Reshaping a nanobody against a fatty acid–CoA ligase

The target is a long-chain-fatty-acid–CoA ligase from Pteriomorphia, a group of bivalves, and the sequence used may be just one domain of it. The binder is a 117-residue nanobody.

Target sequence: MLCTWKGENVSTTEVANIITTLPFIIDANVYGITVPGHDGRAGMASIILKDNEEMSVEKLNAIYNHLEQKLPKYARPIVLRFERKMRTTGTFKNQKGDLMKEGFDPNIVSDPMYYLSTEAKSYMPLDKESYHHMLQSKL

Starting nanobody: QVQLVESGGGLVQPGGSLRLSCAASRSIAGMAYVGWYRQAPGKERESVASHYFNGVTNYADSVKGRFTISRDNAKNTVYLQMNSLKPEDTAVYYCTTYSLETWSRSWGQGTQVTVSS

The site takes in target residues Met55 to Asn61, largely helical, and a stretch of strands, loops and helix from Pro112 to Ser130. It offers hydrophobic side chains such as Val57, Met124 and Pro125 alongside the acidic Glu58, Asp127 and Glu129. Numbering runs sequentially along each chain, without an antibody scheme. All structures and outcomes here are computed, not measured. Each mutant is made from, and compared with, the best design so far, called the working design.

We begin with Tyr33→Val in CDR1 and Tyr98→Asn in CDR3. Calculations indicate that the pair disfavors complex formation. The tyrosines had rested on the target, Tyr33 on Met124 and Tyr98 on Pro125 and Asp127, and the mutant cannot be docked with confidence. Removing two rings probably costs packing surface, though their shares cannot be separated.

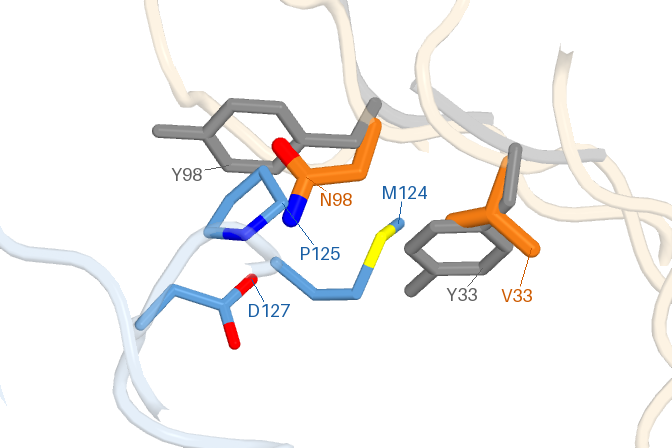
Tyr33→Val and Tyr98→Asn, overlaid on the earlier pose near Met124, Pro125 and Asp127, with old side chains gray, new ones orange and target residues blue. Only one of the repeated predictions is pictured each time, with dashes for its possible hydrogen bonds; the text goes by what most predictions agree on, which may be fewer bonds.

For Arg105→Tyr in CDR3, the predicted verdict is a greatly impaired binder. The arginine formed a salt bridge with the target's Asp127 and lay against Glu129. With tyrosine, no reliable pose emerges, suggesting that this acidic patch needs a positive partner.

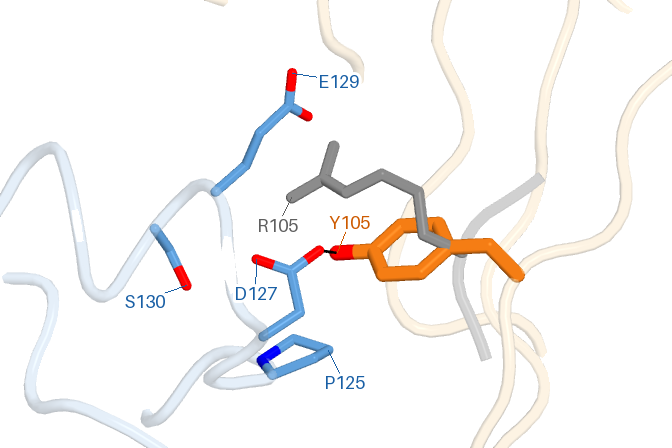
Arg105→Tyr beside the target's Asp127 and Glu129.

With Ala32→Phe in CDR1 and Tyr52→Lys in CDR2, the modelled grip is far looser. Ala32 sat against the target's Pro125, while Tyr52 covered Ala120 and Met124. The mutant's placement is uncertain. A ring may crowd the space that alanine filled, or lysine may be a poor cover for a nonpolar surface.

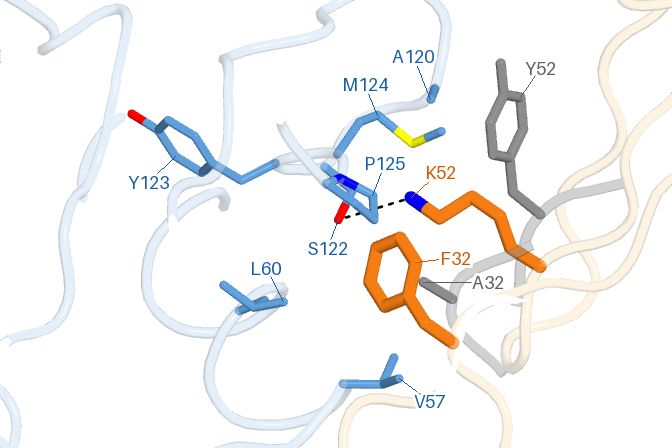
Ala32→Phe and Tyr52→Lys near the target's Ala120, Met124 and Pro125.

Next come Phe53→Tyr in CDR2 and Leu100→Phe in CDR3, which together are computed to disfavor the complex. Phe53 touched the target's Val57, Asn61 and Ser122, whereas Tyr53 touches Val57 and Met124 and hydrogen-bonds to the Val57 backbone. Phe100 keeps the leucine's contacts with Ser56, Val57 and Tyr114 and adds Leu60, while the binder's Tyr33 loses Met124. These exchanges do not clearly explain the decline, and they show that a new hydrogen bond is no guarantee of progress.

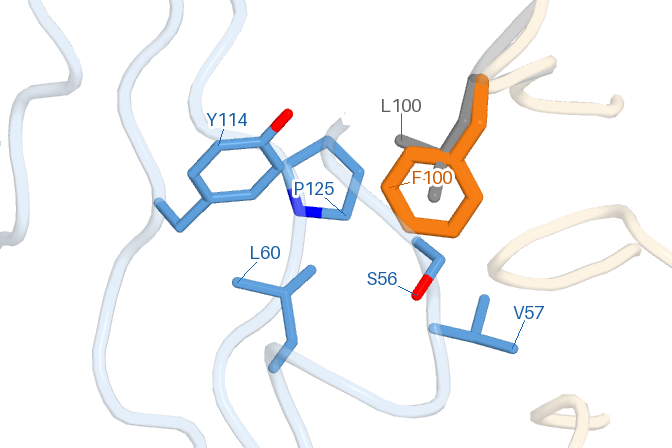
Leu100→Phe among the target's Ser56, Val57, Leu60 and Tyr114.

Ala29→Tyr with Gly30→Asn, both in CDR1, yields a predicted improvement. Alanine had no lasting contact, and glycine only grazed the target's Val57. Now Tyr29 lies against Val57 and Glu58 and hydrogen-bonds to Glu58, while Asn30 meets Ser56 and hydrogen-bonds to the Val57 backbone. The binder's Tyr33 shifts from Met124 to Pro125. The longer side chains appear to give this loop a hold on the helix. Both are carried into the working design.

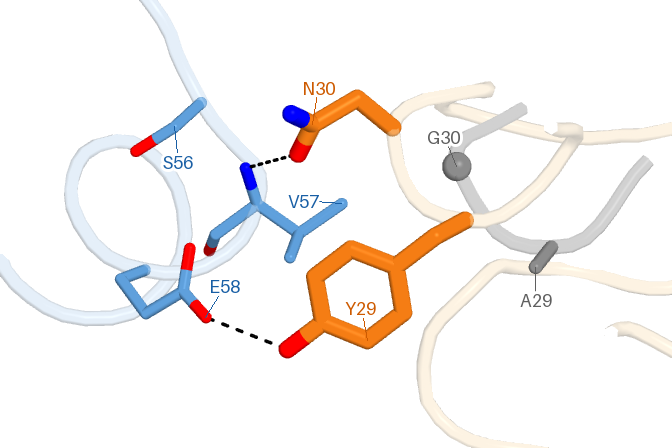
Ala29→Tyr and Gly30→Asn beside the target's Ser56, Val57 and Glu58.

The Asn54→Tyr mutant, altered in CDR2, is expected to hold the target far more loosely. Asparagine hydrogen-bonded to the backbone of the target's Ala120, and tyrosine instead leans on Asn61. The binder's Tyr29 and Asn30 also lose their packing against the target. A small polar anchor here may help set the angle of the whole nanobody.

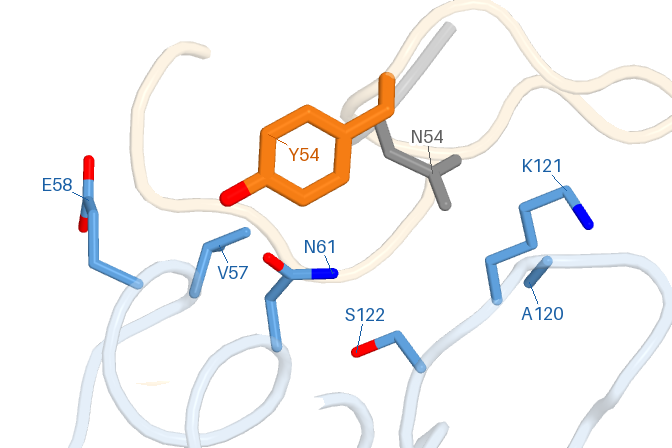
Asn54→Tyr near the target's Asn61 and Ala120.

Calculations indicate that Tyr29→Lys with Met31→Gly disfavors binding. Lys29 finds no stable partner, although the target's acidic Glu58 is nearby, and position 31 only brushes Val57 before and after. Elsewhere in the binder, Asn30 loses its contacts and Tyr33 leaves Pro125, while Tyr98 picks up Asp127. Loss of the ring is a plausible cause, but glycine could also loosen the loop.

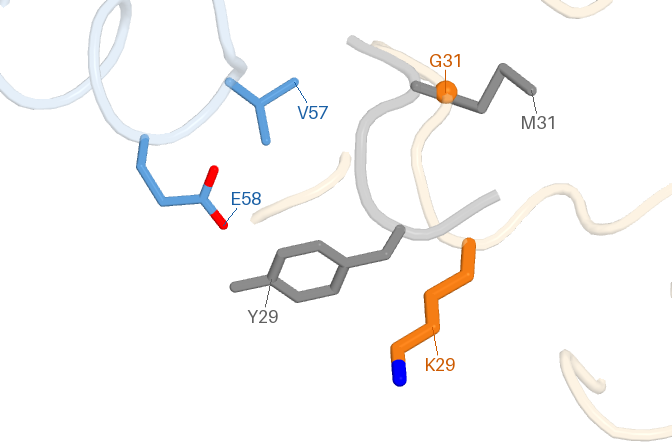
Tyr29→Lys and Met31→Gly beside the target's Val57 and Glu58.

The computed verdict on Phe53→Gln is a much poorer binder. In the working design, the ring spans the target's Val57, Asn61, Ser122 and Met124, and glutamine keeps only Val57. The binder also loses Tyr29's packing and the salt bridge from framework Arg45 to the target's Glu129. A flexible polar chain seems unable to link the helix and strand as the ring does.

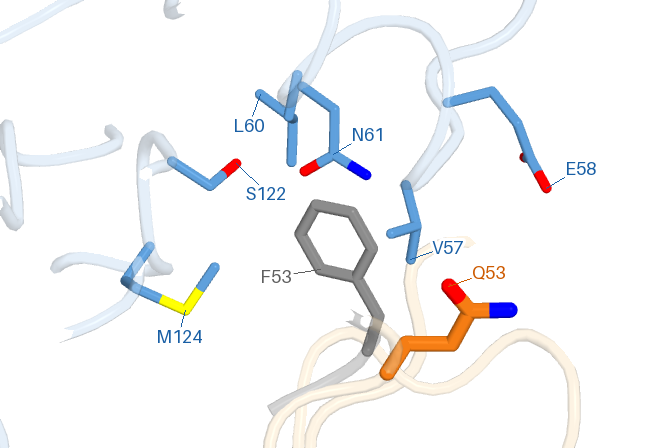
Phe53→Gln among the target's Val57, Asn61, Ser122 and Met124.

Tyr98→Gln leaves the predicted grip far weaker. The tyrosine had been resting on the target's Tyr114 and Pro125, and without it no trustworthy pose is found. Aromatic faces stack well on proline, which may be why an amide is a poor substitute.

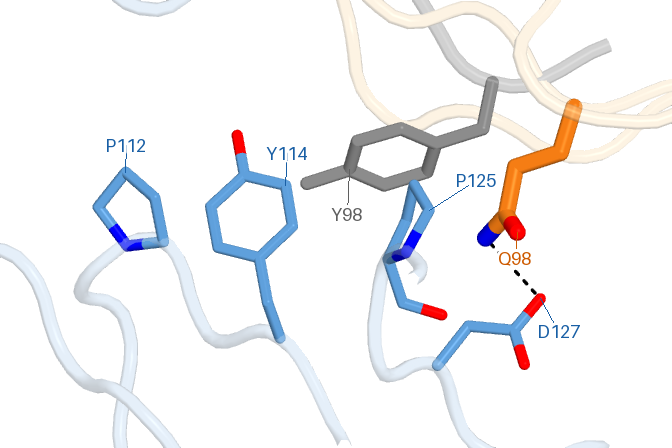
Tyr98→Gln near the target's Tyr114 and Pro125.

Tyr33→Phe is calculated to favor complex formation. Both rings sit on the target's Pro125, and the binder's framework Tyr37 gains a contact with Glu129. The contacts say little about why, but dropping the hydroxyl may spare the cost of burying a polar group. Phe33 joins the working design.

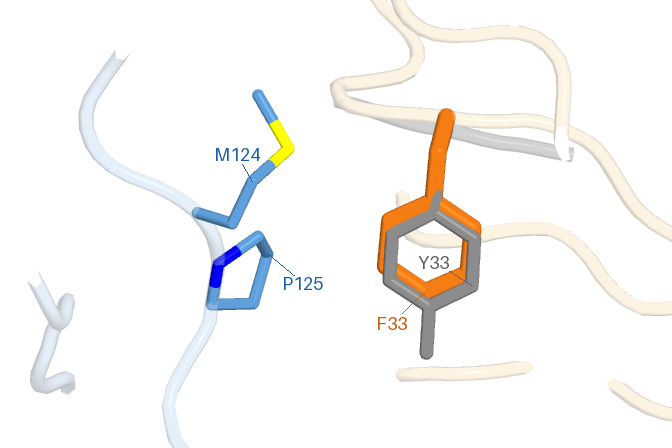
Tyr33→Phe beside the target's Met124 and Pro125.

For Asn30→Gly with Phe33→Asp, the prediction is a severely impaired binder. Glycine gives up the contact with the target's Ser56 and the hydrogen bond to the Val57 backbone. Aspartate scarcely reaches Pro125, where the ring had packed, and the binder's Tyr29 loses its hold on Val57 and Glu58. CDR1 seems to come loose on both sides, though neither change can be singled out.

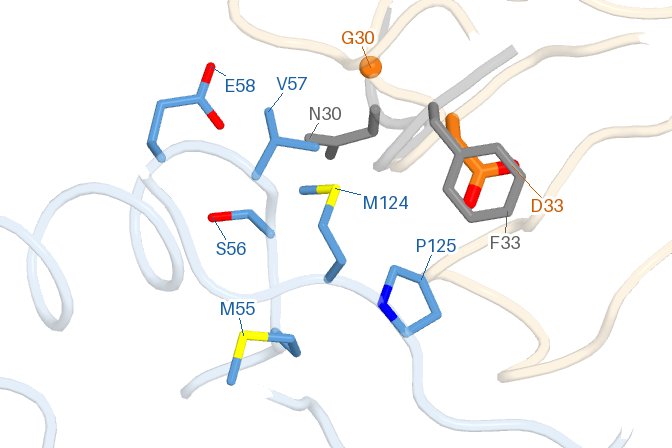
Asn30→Gly and Phe33→Asp near the target's Ser56, Val57 and Pro125.

With Tyr52→Asn and the CDR3 change Trp103→Ile, the expected grip is much looser. Tyr52 covered the target's Ala120 and Met124, and Trp103 lay against Arg84 and Pro112. The mutant has no dependable pose. Two broad rings have given way to smaller side chains, and either loss could be responsible.

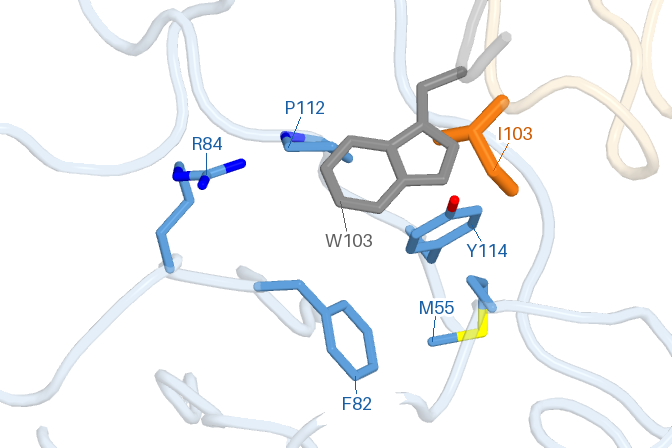
Trp103→Ile near the target's Arg84 and Pro112.

Calculations indicate that Tyr98→Phe favors the complex. Tyrosine touched the target's Pro125, and phenylalanine reaches Asp127 as well. The binder's Val56 gains Lys121 and its Trp103 gains Met113, while Leu100 loses Met55. Set beside the glutamine mutant, this suggests that the ring is what matters and that it seats better without a hydroxyl. The working design takes on Phe98.

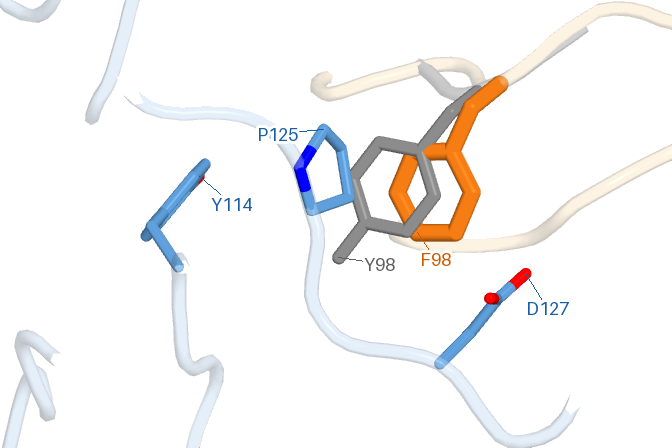
Tyr98→Phe beside the target's Pro125 and Asp127.

Phe53→Ile gives a binder predicted to be far worse. Phenylalanine here touches the target's Val57, Leu60, Asn61, Ser122 and Met124, but isoleucine reaches only Val57. The binder's Tyr29 again loses its contacts. Since glutamine behaves similarly, hydrophobicity alone seems insufficient, and the ring's shape and reach probably count.

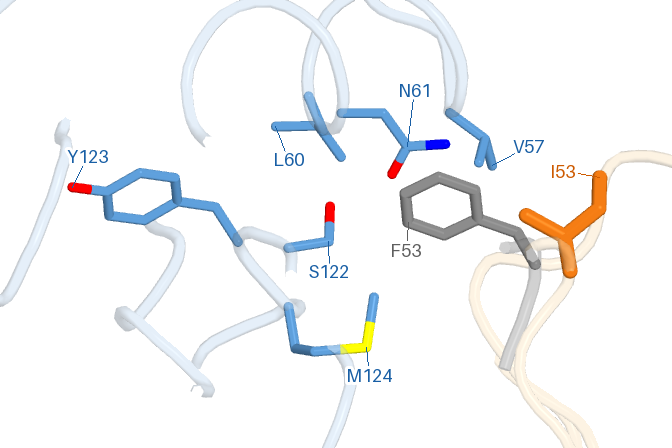
Phe53→Ile among the target's Val57, Leu60, Asn61, Ser122 and Met124.

Tyr52→Glu with Phe98→Tyr makes the modelled grip far looser. Glu52 keeps the target's Met124 but loses Ala120, and Tyr98 keeps Pro125 but loses Asp127. Scattered contacts appear, including a hydrogen bond from the binder's Asn54 to the target's Asn61, while Tyr29 and Phe53 lose packing. Restoring the hydroxyl undoes an earlier gain, and glutamate may add the burden of a charge on a nonpolar surface near the target's Glu119.

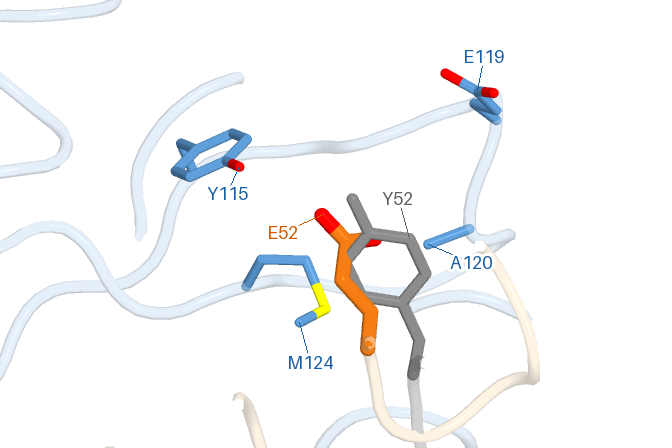
Tyr52→Glu near the target's Glu119, Ala120 and Met124.

The best design overall carries Ala29→Tyr, Gly30→Asn, Tyr33→Phe and Tyr98→Phe. It is predicted to bind far better than the starting nanobody, and its interface is modelled with confidence.

Final nanobody: QVQLVESGGGLVQPGGSLRLSCAASRSIYNMAFVGWYRQAPGKERESVASHYFNGVTNYADSVKGRFTISRDNAKNTVYLQMNSLKPEDTAVYYCTTFSLETWSRSWGQGTQVTVSS

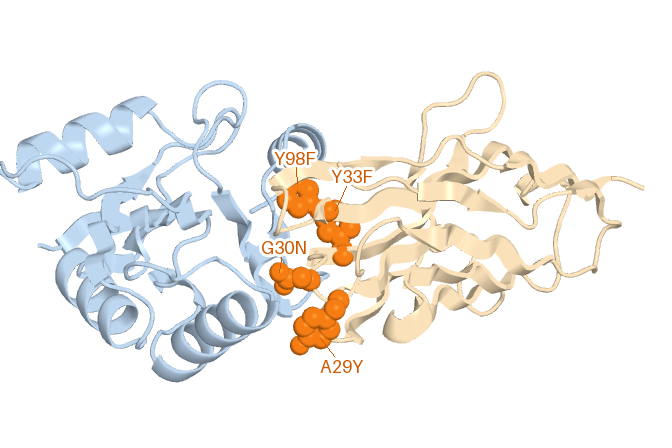
The final complex, with the target pale blue, the binder pale orange and side chains that differ from the start as orange spheres.

Against this target, the predictions favor aromatic rings on the nonpolar surfaces, with polar anchors around them. Binder positions 33 and 98 prefer phenylalanine to tyrosine against the target's Pro125, and Phe53 spans the surface from Val57 to Met124. Tyr29 and Asn30, tested as a pair, supply hydrogen bonds to the target's Glu58 and Val57 backbone. The binder's Asn54 anchors to the Ala120 backbone, and Arg105 provides a positive charge for Asp127, while the untested Arg45 pairs with Glu129. The binder's Ala32, Tyr52, Leu100 and Trp103 are best retained, though they were changed only in combinations. The predictions argue against trading interface rings for smaller or charged side chains, and against replacing Asn54 or Arg105 with a bulky ring.